Student: The target is a TetR family transcriptional regulator from Micrococcales. How does this 75-residue minibinder sit against it?

Target: MGVARVISEAGVAKATLYAHFSSKEDLVRAYLERQAERSEREIDSLERRGVHGGLLIRAVFDLAAAAAAQDWYAGCCFIAAAAEHLDDSGGISRVLADQRQSLLQRFDRCLDDSDPRSRDRIARQLMALLDGAKIASLEEGASAFDAVIPLVDLLATGTALAAPAEELRL

Starting binder: MSEEKFKKLKEIIKAALELLGEDGDTSKSEVDKAIDFAEKHPDELSGEDSDDEEDLILIAIEIVFDYLLYKKKNS

In silico complex, binder last:
């Protein structure tokens, strides 16, 4: 292939890409949207196979641990994007917020507590454990999840375990 | 995947790497590395049955970012 043909093909591909995406941020946003869709499809697949409630919450952590166990694991793209785009008020921040909210709502629906404030609190606790285990796994590998699993199981099945405020003051 | 579609995929990957500021290196070498990495994750390539150009662009974006995240972790 000659130099002129290489330049022509690169120019056509570049123009095609720019017809759909005008910036680096547009590419990052599109990638994150696709990854969020993929993550939701994995969880939906588990639900279709009959995994519900607290077992579904645990399965989300098991999926993350399985991903972290792979030799080519490069971390959670949502966590990485959040760290790199902290002051982004545009499309990337919205995709990250939507993905986080979608997972929080999934946890909330899986919790058996009738009090919506308790479900919200526990869902946020589960999210913090998931985020923390994902970050730790970059150093420790998939075994980082072993430390959080007992608490995940407890939160997912024993929804009224928050300590009373009076006990915490002493 | 057809040979023509695969060649188009490679050119889109190259353009995405250039837009992201990765074009300071030999772009053909980086394109080949990104594709080699993606072949360990066949789910991304299994979606290339679509003839839709937009789907091919999204596949290319996924290949590029999966590769760049891996490269960043291992640098």
């Amino acid at each position: 292939m000659g130099v002129a043909r290489v330049i022509s093909e690169a120019g056509v591909a570049k123009a095609t890409l720019y017809a759909h995406f005008s910036s680096k941020e547009d590419l990052v946003r599109a990638y994150l949207e696709r990854q969020a869709e993929r993550s939701e499809r994995e969880i939906d697949s588990l639900e279709r196979r009959g995994v519900h409630g607290g077992l579904l919450i645990r399965a989300v952590f098991d999926l993350a641990a399985a991903a972290a166990a792979q030799d080519w694991y490069a971390g959670c793209c949502f966590i990485a994007a959040a760290a790199e785009h902290l002051d982004d008020s545009g499309g990337i921040s919205r995709v990250l917020a939507d993905q986080r909210q979608s997972l929080l709502q999934r946890f909330d629906r899986c919790l058996d507590d009738s009090d919506p404030r308790s479900r919200d609190r526990i869902a946020r606790q589960l999210m913090a454990l998931l985020d923390g285990a994902k970050i730790a796994s970059l150093e420790e590998g998939a075994s980082a999840f072993d430390a959080v699993i007992p608490l995940v199981d407890l939160l997912a099945t024993g929804t009224a375990l928050a300590a009373p405020a009076e006990e915490l003051r002493l | 995947m057809s040979e023509e579609k695969f060649k188009k995929l490679k050119e889109i990957i190259k353009a995405a790497l250039e837009l992201l500021g990765e074009d300071g290196d030999t772009s053909k070498s980086e394109v080949d590395k990104a594709i080699d990495f993606a072949e360990k994750h066949p789910d991304e390539l299994s979606g290339e049955d679509s003839d839709d150009e937009e789907d091919l662009i999204l596949i290319a974006i996924e290949i590029v970012f999966d590769y760049l995240l891996y490269k960043k972790k291992n640098s």

Tutor: The structures are models, so every effect on binding is a prediction rather than a measurement. The binder's first helix lays Leu19 and Leu20 against target Leu27. Its third runs Ile57, Ile61 and Phe65 along target Phe21, Leu27 and Tyr31. Binder Phe37 and Tyr70 meet target Trp72, with salt bridges around the edges.

Student: Take leucine 19 to tyrosine with glutamate 44 to tryptophan. Leu19 touches target Tyr18, Ser23 and Leu27, and loop residue Glu44 pairs with target Arg38. Is that bad news for binding?

Tutor: Yes, predicted binding suffers. Tyr19 adds hydrogen bonds to the target backbone, but Trp44 finds no lasting partner. The lost salt bridge may outweigh the gain.

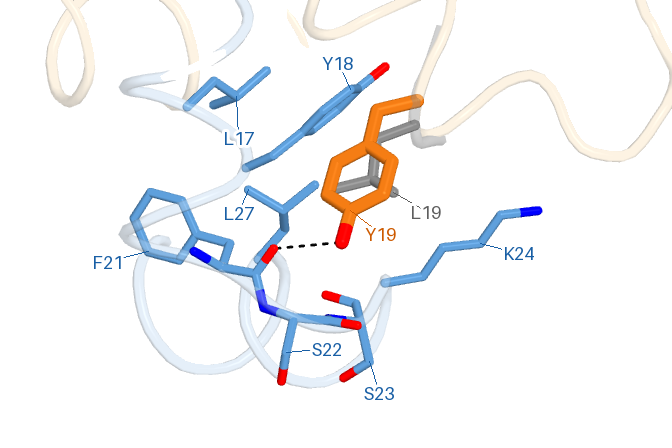
Leucine 19 to tyrosine near target Tyr18, Phe21 and Ser23, with the old side chain gray, the new one orange and target residues blue. Throughout, dashed lines are the polar contacts of just the one model drawn; the text follows the consensus of the predictions, so the two can differ.

Student: Now leucine 19 to glutamine, with glutamate 54 to leucine, a third-helix position lacking steady contact. Stronger or weaker?

Tutor: Predicted to be stronger, so this becomes the working design. Gln19 hydrogen-bonds to the backbone of target Phe21 and Ser23, while Leu54 packs against target His20 and Phe21. Both satisfying exposed backbone and covering rings could help.

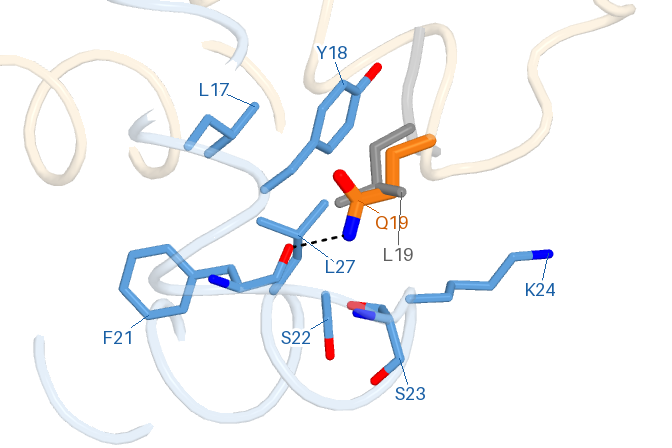
Leucine 19 to glutamine near target Phe21, Ser23 and Leu27.

Student: Binder Ala15 rests on target Lys14, and Leu20 on target Lys24 and Leu27. I claim alanine 15 to aspartate with leucine 20 to tryptophan binds better. Agree?

Tutor: Disagree; it is predicted to bind far worse, with no reliable placement on the target. Added charge or bulk may keep the first helix from seating.

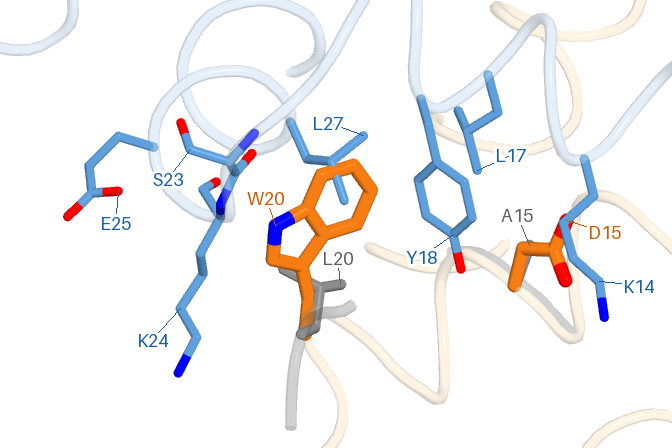
Alanine 15 to aspartate and leucine 20 to tryptophan, overlaid on the earlier pose near target Lys14, Lys24 and Leu27.

Student: Binder Ile61 and Phe65 share target Leu27 and Tyr31. True or false: isoleucine 61 to methionine with phenylalanine 65 to histidine costs binding.

Tutor: True, the predicted loss is large, and no convincing complex forms. This hydrophobic patch probably suits polar histidine poorly, though methionine may contribute.

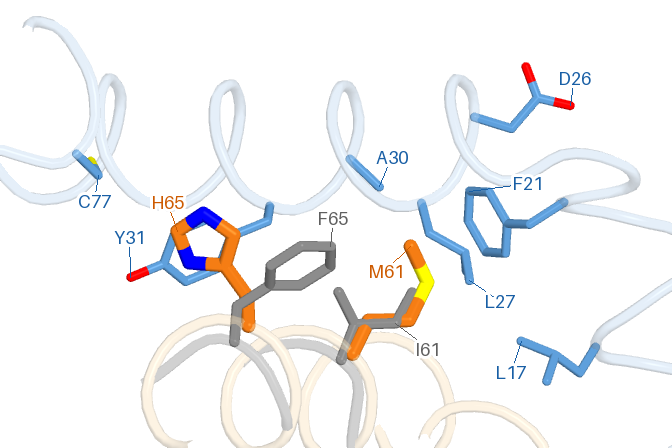
Isoleucine 61 to methionine and phenylalanine 65 to histidine, overlaid on the earlier pose near target Phe21, Leu27 and Tyr31.

Student: What about lysine 8 to arginine, where the first helix touches target Glu9, with phenylalanine 65 to lysine in that same patch? Bad news?

Tutor: Yes, predicted binding falls sharply, and the binder's position is again uncertain. Arginine keeps the original charge, so burying Lys65 is the likelier problem.

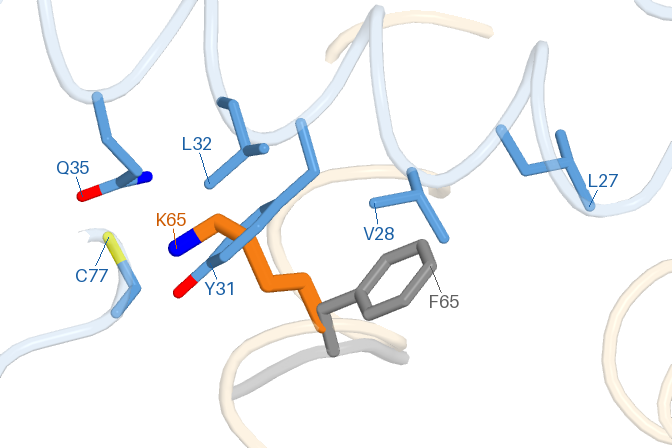
Phenylalanine 65 to lysine, overlaid on the earlier pose near target Leu27, Val28 and Tyr31.

Student: Binder His41, in a loop, rests on target Trp72, and Asp66 hydrogen-bonds to target Tyr31. Does histidine 41 to valine with aspartate 66 to valine strengthen or weaken binding?

Tutor: It is predicted to weaken it greatly. Val41 still meets Trp72, but Val66 only grazes Tyr31, and binder Gln19 loses its backbone bonds. Tyr31's hydroxyl may need a polar partner.

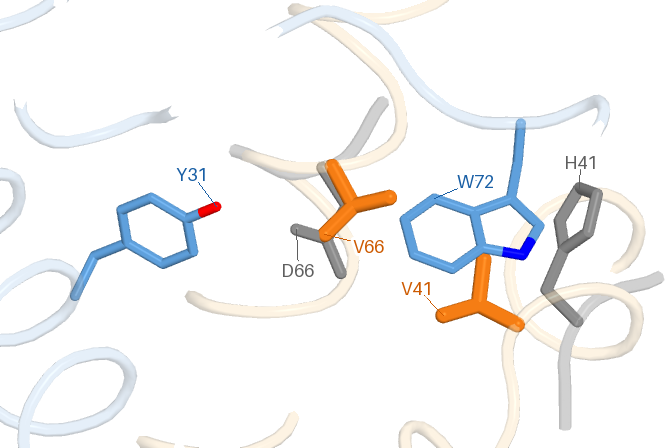
Aspartate 66 to valine and histidine 41 to valine beside target Tyr31 and Trp72.

Student: Binder Glu18 brushes target Lys14 and Tyr18, and Phe65 covers target Leu27, Val28 and Tyr31. Would you agree that glutamate 18 to isoleucine with phenylalanine 65 to methionine binds better?

Tutor: No, the prediction is about equal, so we keep the working design. Ile18 makes no steady contact, while Met65 still covers Val28 and Tyr31. Nonpolar character seems to matter more here than a ring.

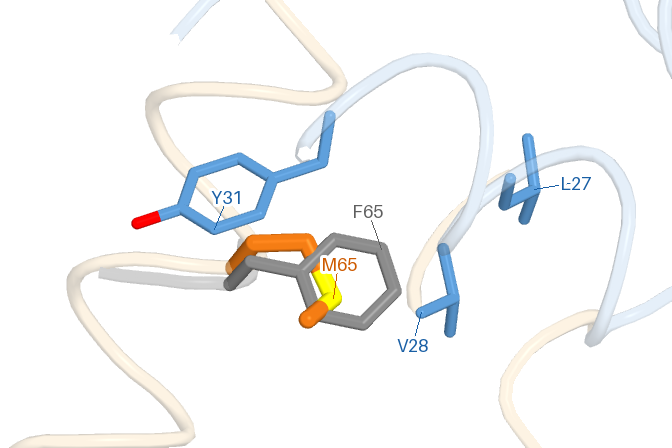
Phenylalanine 65 to methionine beside target Leu27, Val28 and Tyr31.

Student: Binder Glu44 now only skims target Arg38, and Leu54 covers target His20 and Phe21. True or false: glutamate 44 to tryptophan with leucine 54 to asparagine loses binding.

Tutor: True, in the prediction. Asn54 hydrogen-bonds to His20, but both it and binder Leu58 lose Phe21, suggesting that ring is better covered. Trp44 hardly reaches Arg38 and may share the blame.

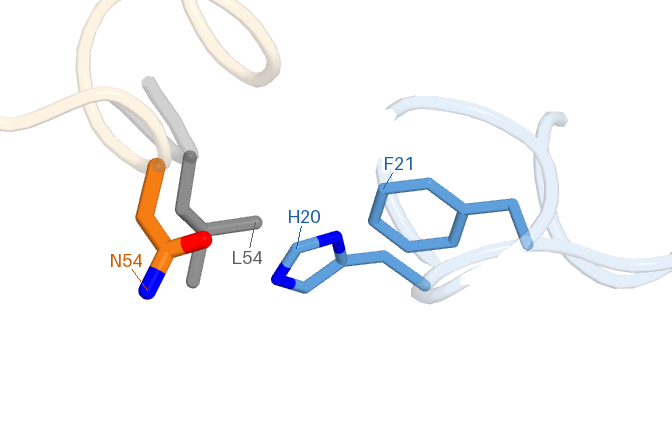
Leucine 54 to asparagine beside target His20 and Phe21.

Student: Binder Glu11 touches target Ala10, and loop residue Asp43 grazes target Arg38. Is glutamate 11 to asparagine with aspartate 43 to glutamine bad news?

Tutor: No, good news: predicted binding rises, and both mutations join the working design. Gln43 hydrogen-bonds to Arg38, while Asn11 makes only light contact. Binder Lys7 pairs with target Glu9, and Ser46's backbone bonds to target Arg34. Removing a negative charge near Glu9 may help.

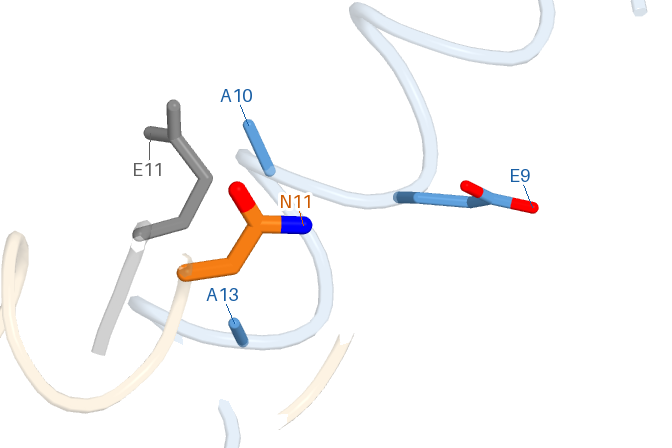
Glutamate 11 to asparagine near target Glu9, Ala10 and Ala13.

Student: On the third helix, Ile57 touches target Thr16, Leu17, His20 and Phe21, and Leu69 touches target Tyr31. Is isoleucine 57 to glutamine with leucine 69 to arginine stronger or weaker?

Tutor: Predicted to be stronger, and both are carried forward. Gln57 hydrogen-bonds to His20 and the backbone of Thr16. Arg69 keeps Tyr31 and reaches the backbone of target Ala74 and Gly75. Each apparently preserves packing with its stem while its polar tip finds partners.

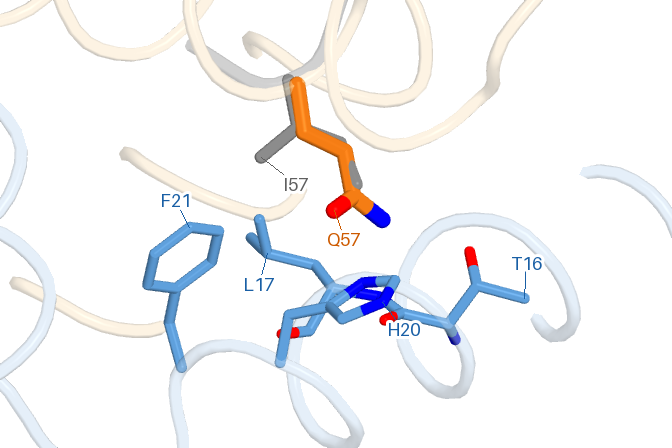
Isoleucine 57 to glutamine among target Thr16, Leu17, His20 and Phe21.

Student: Binder Asp55 has no steady partner, while Glu62 binds target Arg34, Gln35 and Arg38. My claim is that aspartate 55 to glutamate with glutamate 62 to threonine binds better.

Tutor: I disagree; predicted binding is about equal, and neither is kept. Thr62 rests on target Tyr31, while binder Glu55 and Glu44 pair with Arg34, perhaps replacing the lost salt bridges.

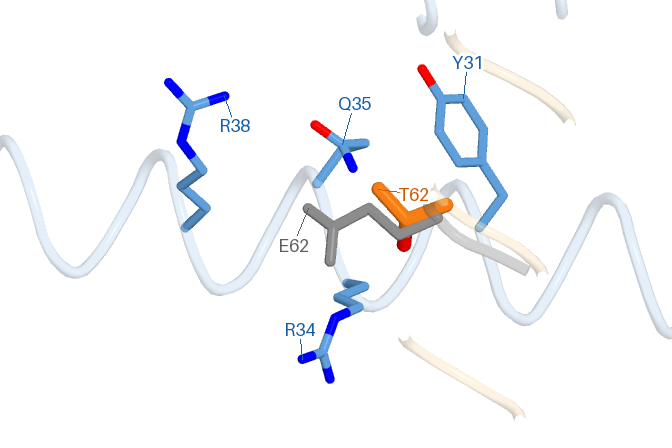
Glutamate 62 to threonine near target Tyr31, Arg34, Gln35 and Arg38.

Student: Binder Lys40, on the second helix, has no steady contact, and His41 meets target Trp72. True or false: lysine 40 to arginine with histidine 41 to asparagine costs binding.

Tutor: True, a loss is predicted. Arg40 skims Trp72 and Asn41 still packs there, but binder Glu44 and Ser46 lose their backbone bonds to the target. Histidine may hold this loop in place better.

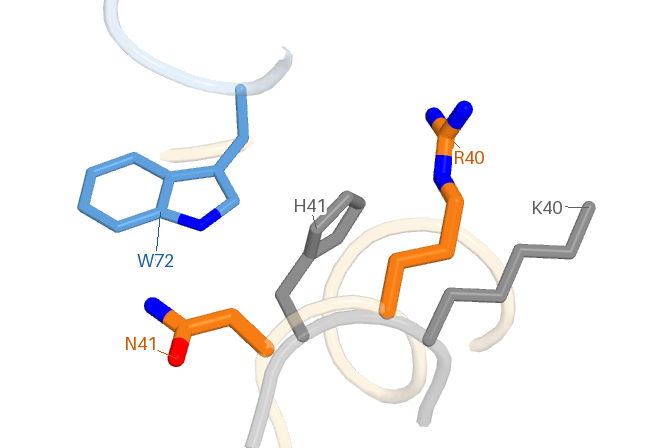
Histidine 41 to asparagine and lysine 40 to arginine beside target Trp72.

Student: Consider serine 46 to glutamate, whose backbone binds target Arg34, with glutamate 62 to threonine, again at the arginine pair. Bad news?

Tutor: No, the prediction is neutral, and the working design stands. Glu46 keeps the backbone bond and pairs with target Arg38, while Thr62 hydrogen-bonds to Arg34. Another acid again seems to compensate.

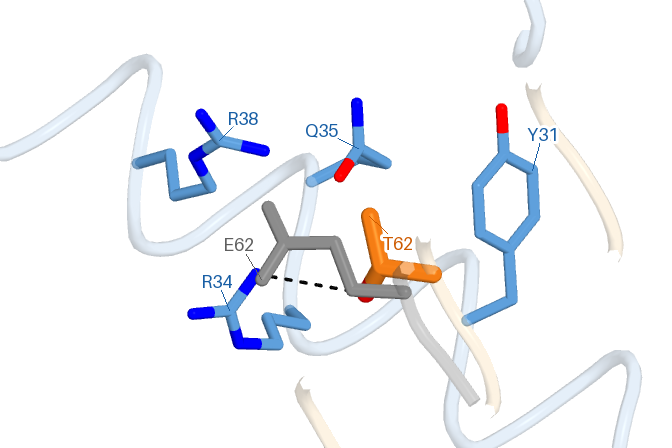
Glutamate 62 to threonine beside target Arg34 and Arg38, with Tyr31 and Gln35.

Student: Does alanine 15 to glycine, against target Lys14, with glutamate 62 to serine, at those arginines, strengthen or weaken binding?

Tutor: It is predicted to weaken it greatly. Ser62 makes the same contacts as threonine, which points toward Gly15. It loses Lys14, and binder Gln19's backbone bonds disappear, perhaps because glycine loosens the helix.

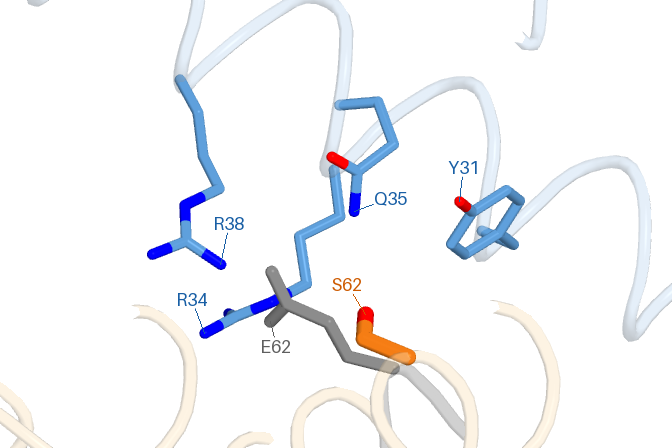
Glutamate 62 to serine near target Tyr31, Arg34, Gln35 and Arg38.

Student: Binder Gln43 now only brushes target Arg38, which Glu44's backbone binds. I claim glutamine 43 to arginine with glutamate 44 to glutamine binds better. Agree?

Tutor: Disagree; predicted binding barely moves, so neither stays. Arg43 hydrogen-bonds to target Gln35 but sits near Arg38's like charge, and these may cancel. Gln44 keeps the backbone bond.

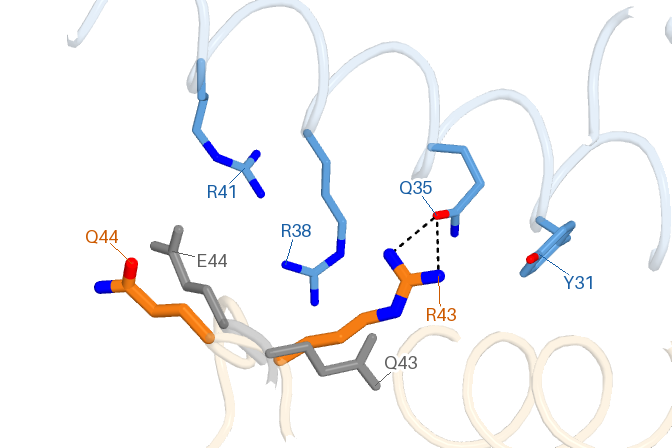
Glutamine 43 to arginine and glutamate 44 to glutamine near target Gln35 and Arg38.

Student: Binder Ala15 still meets target Lys14, and Ile59 grazes target Arg34. True or false: alanine 15 to glycine with isoleucine 59 to glycine costs binding.

Tutor: True, and the predicted cost is large. Neither glycine holds a contact, and hydrogen bonds elsewhere vanish. Both sit in helices, which glycine tends to destabilize.

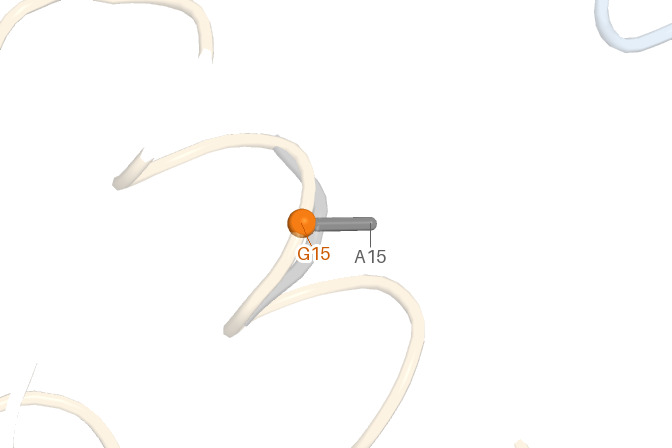
Alanine 15 to glycine, with the old binder overlaid on the new pose and no target residue close enough to draw.

Student: Is leucine 20 to lysine, against target Lys24 and Leu27, with glutamate 62 to phenylalanine, at target Arg34 and Arg38, bad news?

Tutor: Yes, predicted binding suffers badly, leaving no trustworthy pose. Lys20 would bring positive charge near Lys24, and Phe62 would put a bulky ring among the arginines. Either could be responsible.

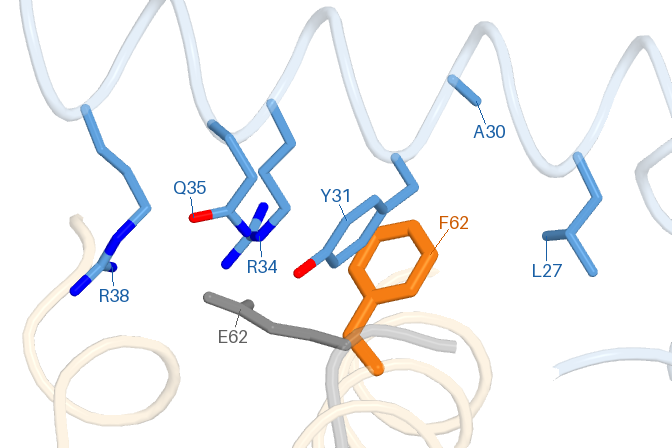
Glutamate 62 to phenylalanine near target Tyr31, Arg34 and Arg38.

Student: Which design comes out best?

Tutor: The working design carrying Asn11, Gln19, Gln43, Leu54, Gln57 and Arg69. It is predicted to bind far better than the start, with a confidently modelled interface.

Final binder: MSEEKFKKLKNIIKAALEQLGEDGDTSKSEVDKAIDFAEKHPQELSGEDSDDELDLQLIAIEIVFDYLRYKKKNS

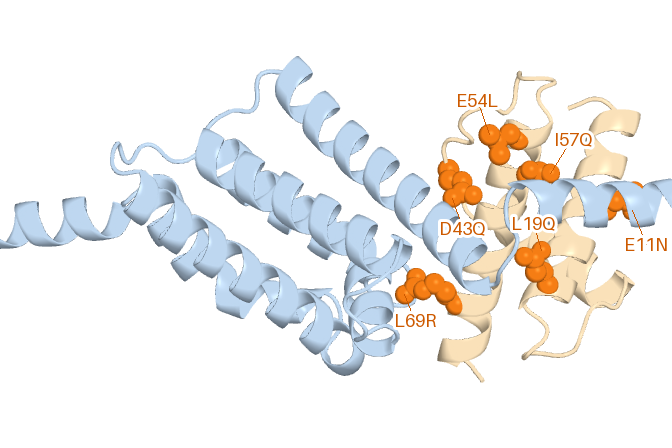
The final complex, with the target pale blue, the binder pale orange and side chains differing from the start as orange spheres.

Student: So what does this target want?

Tutor: Mutations came in pairs, so individual credit is uncertain. The predictions favor a nonpolar center, with binder Leu20, Leu54, Ile61 and Phe65 covering target Phe21, Leu27 and Tyr31; methionine appears tolerable at 65. Around it, they favor long polar side chains that reach the target backbone: Gln19, Gln57 and Arg69. They also favor keeping Ala15, His41 against target Trp72, Asp66 against target Tyr31, and an acid near target Arg34 and Arg38, though not necessarily at 62. They disfavor histidine or lysine at 65, tryptophan or lysine at 20, tryptophan at 44, and glycine in the helices.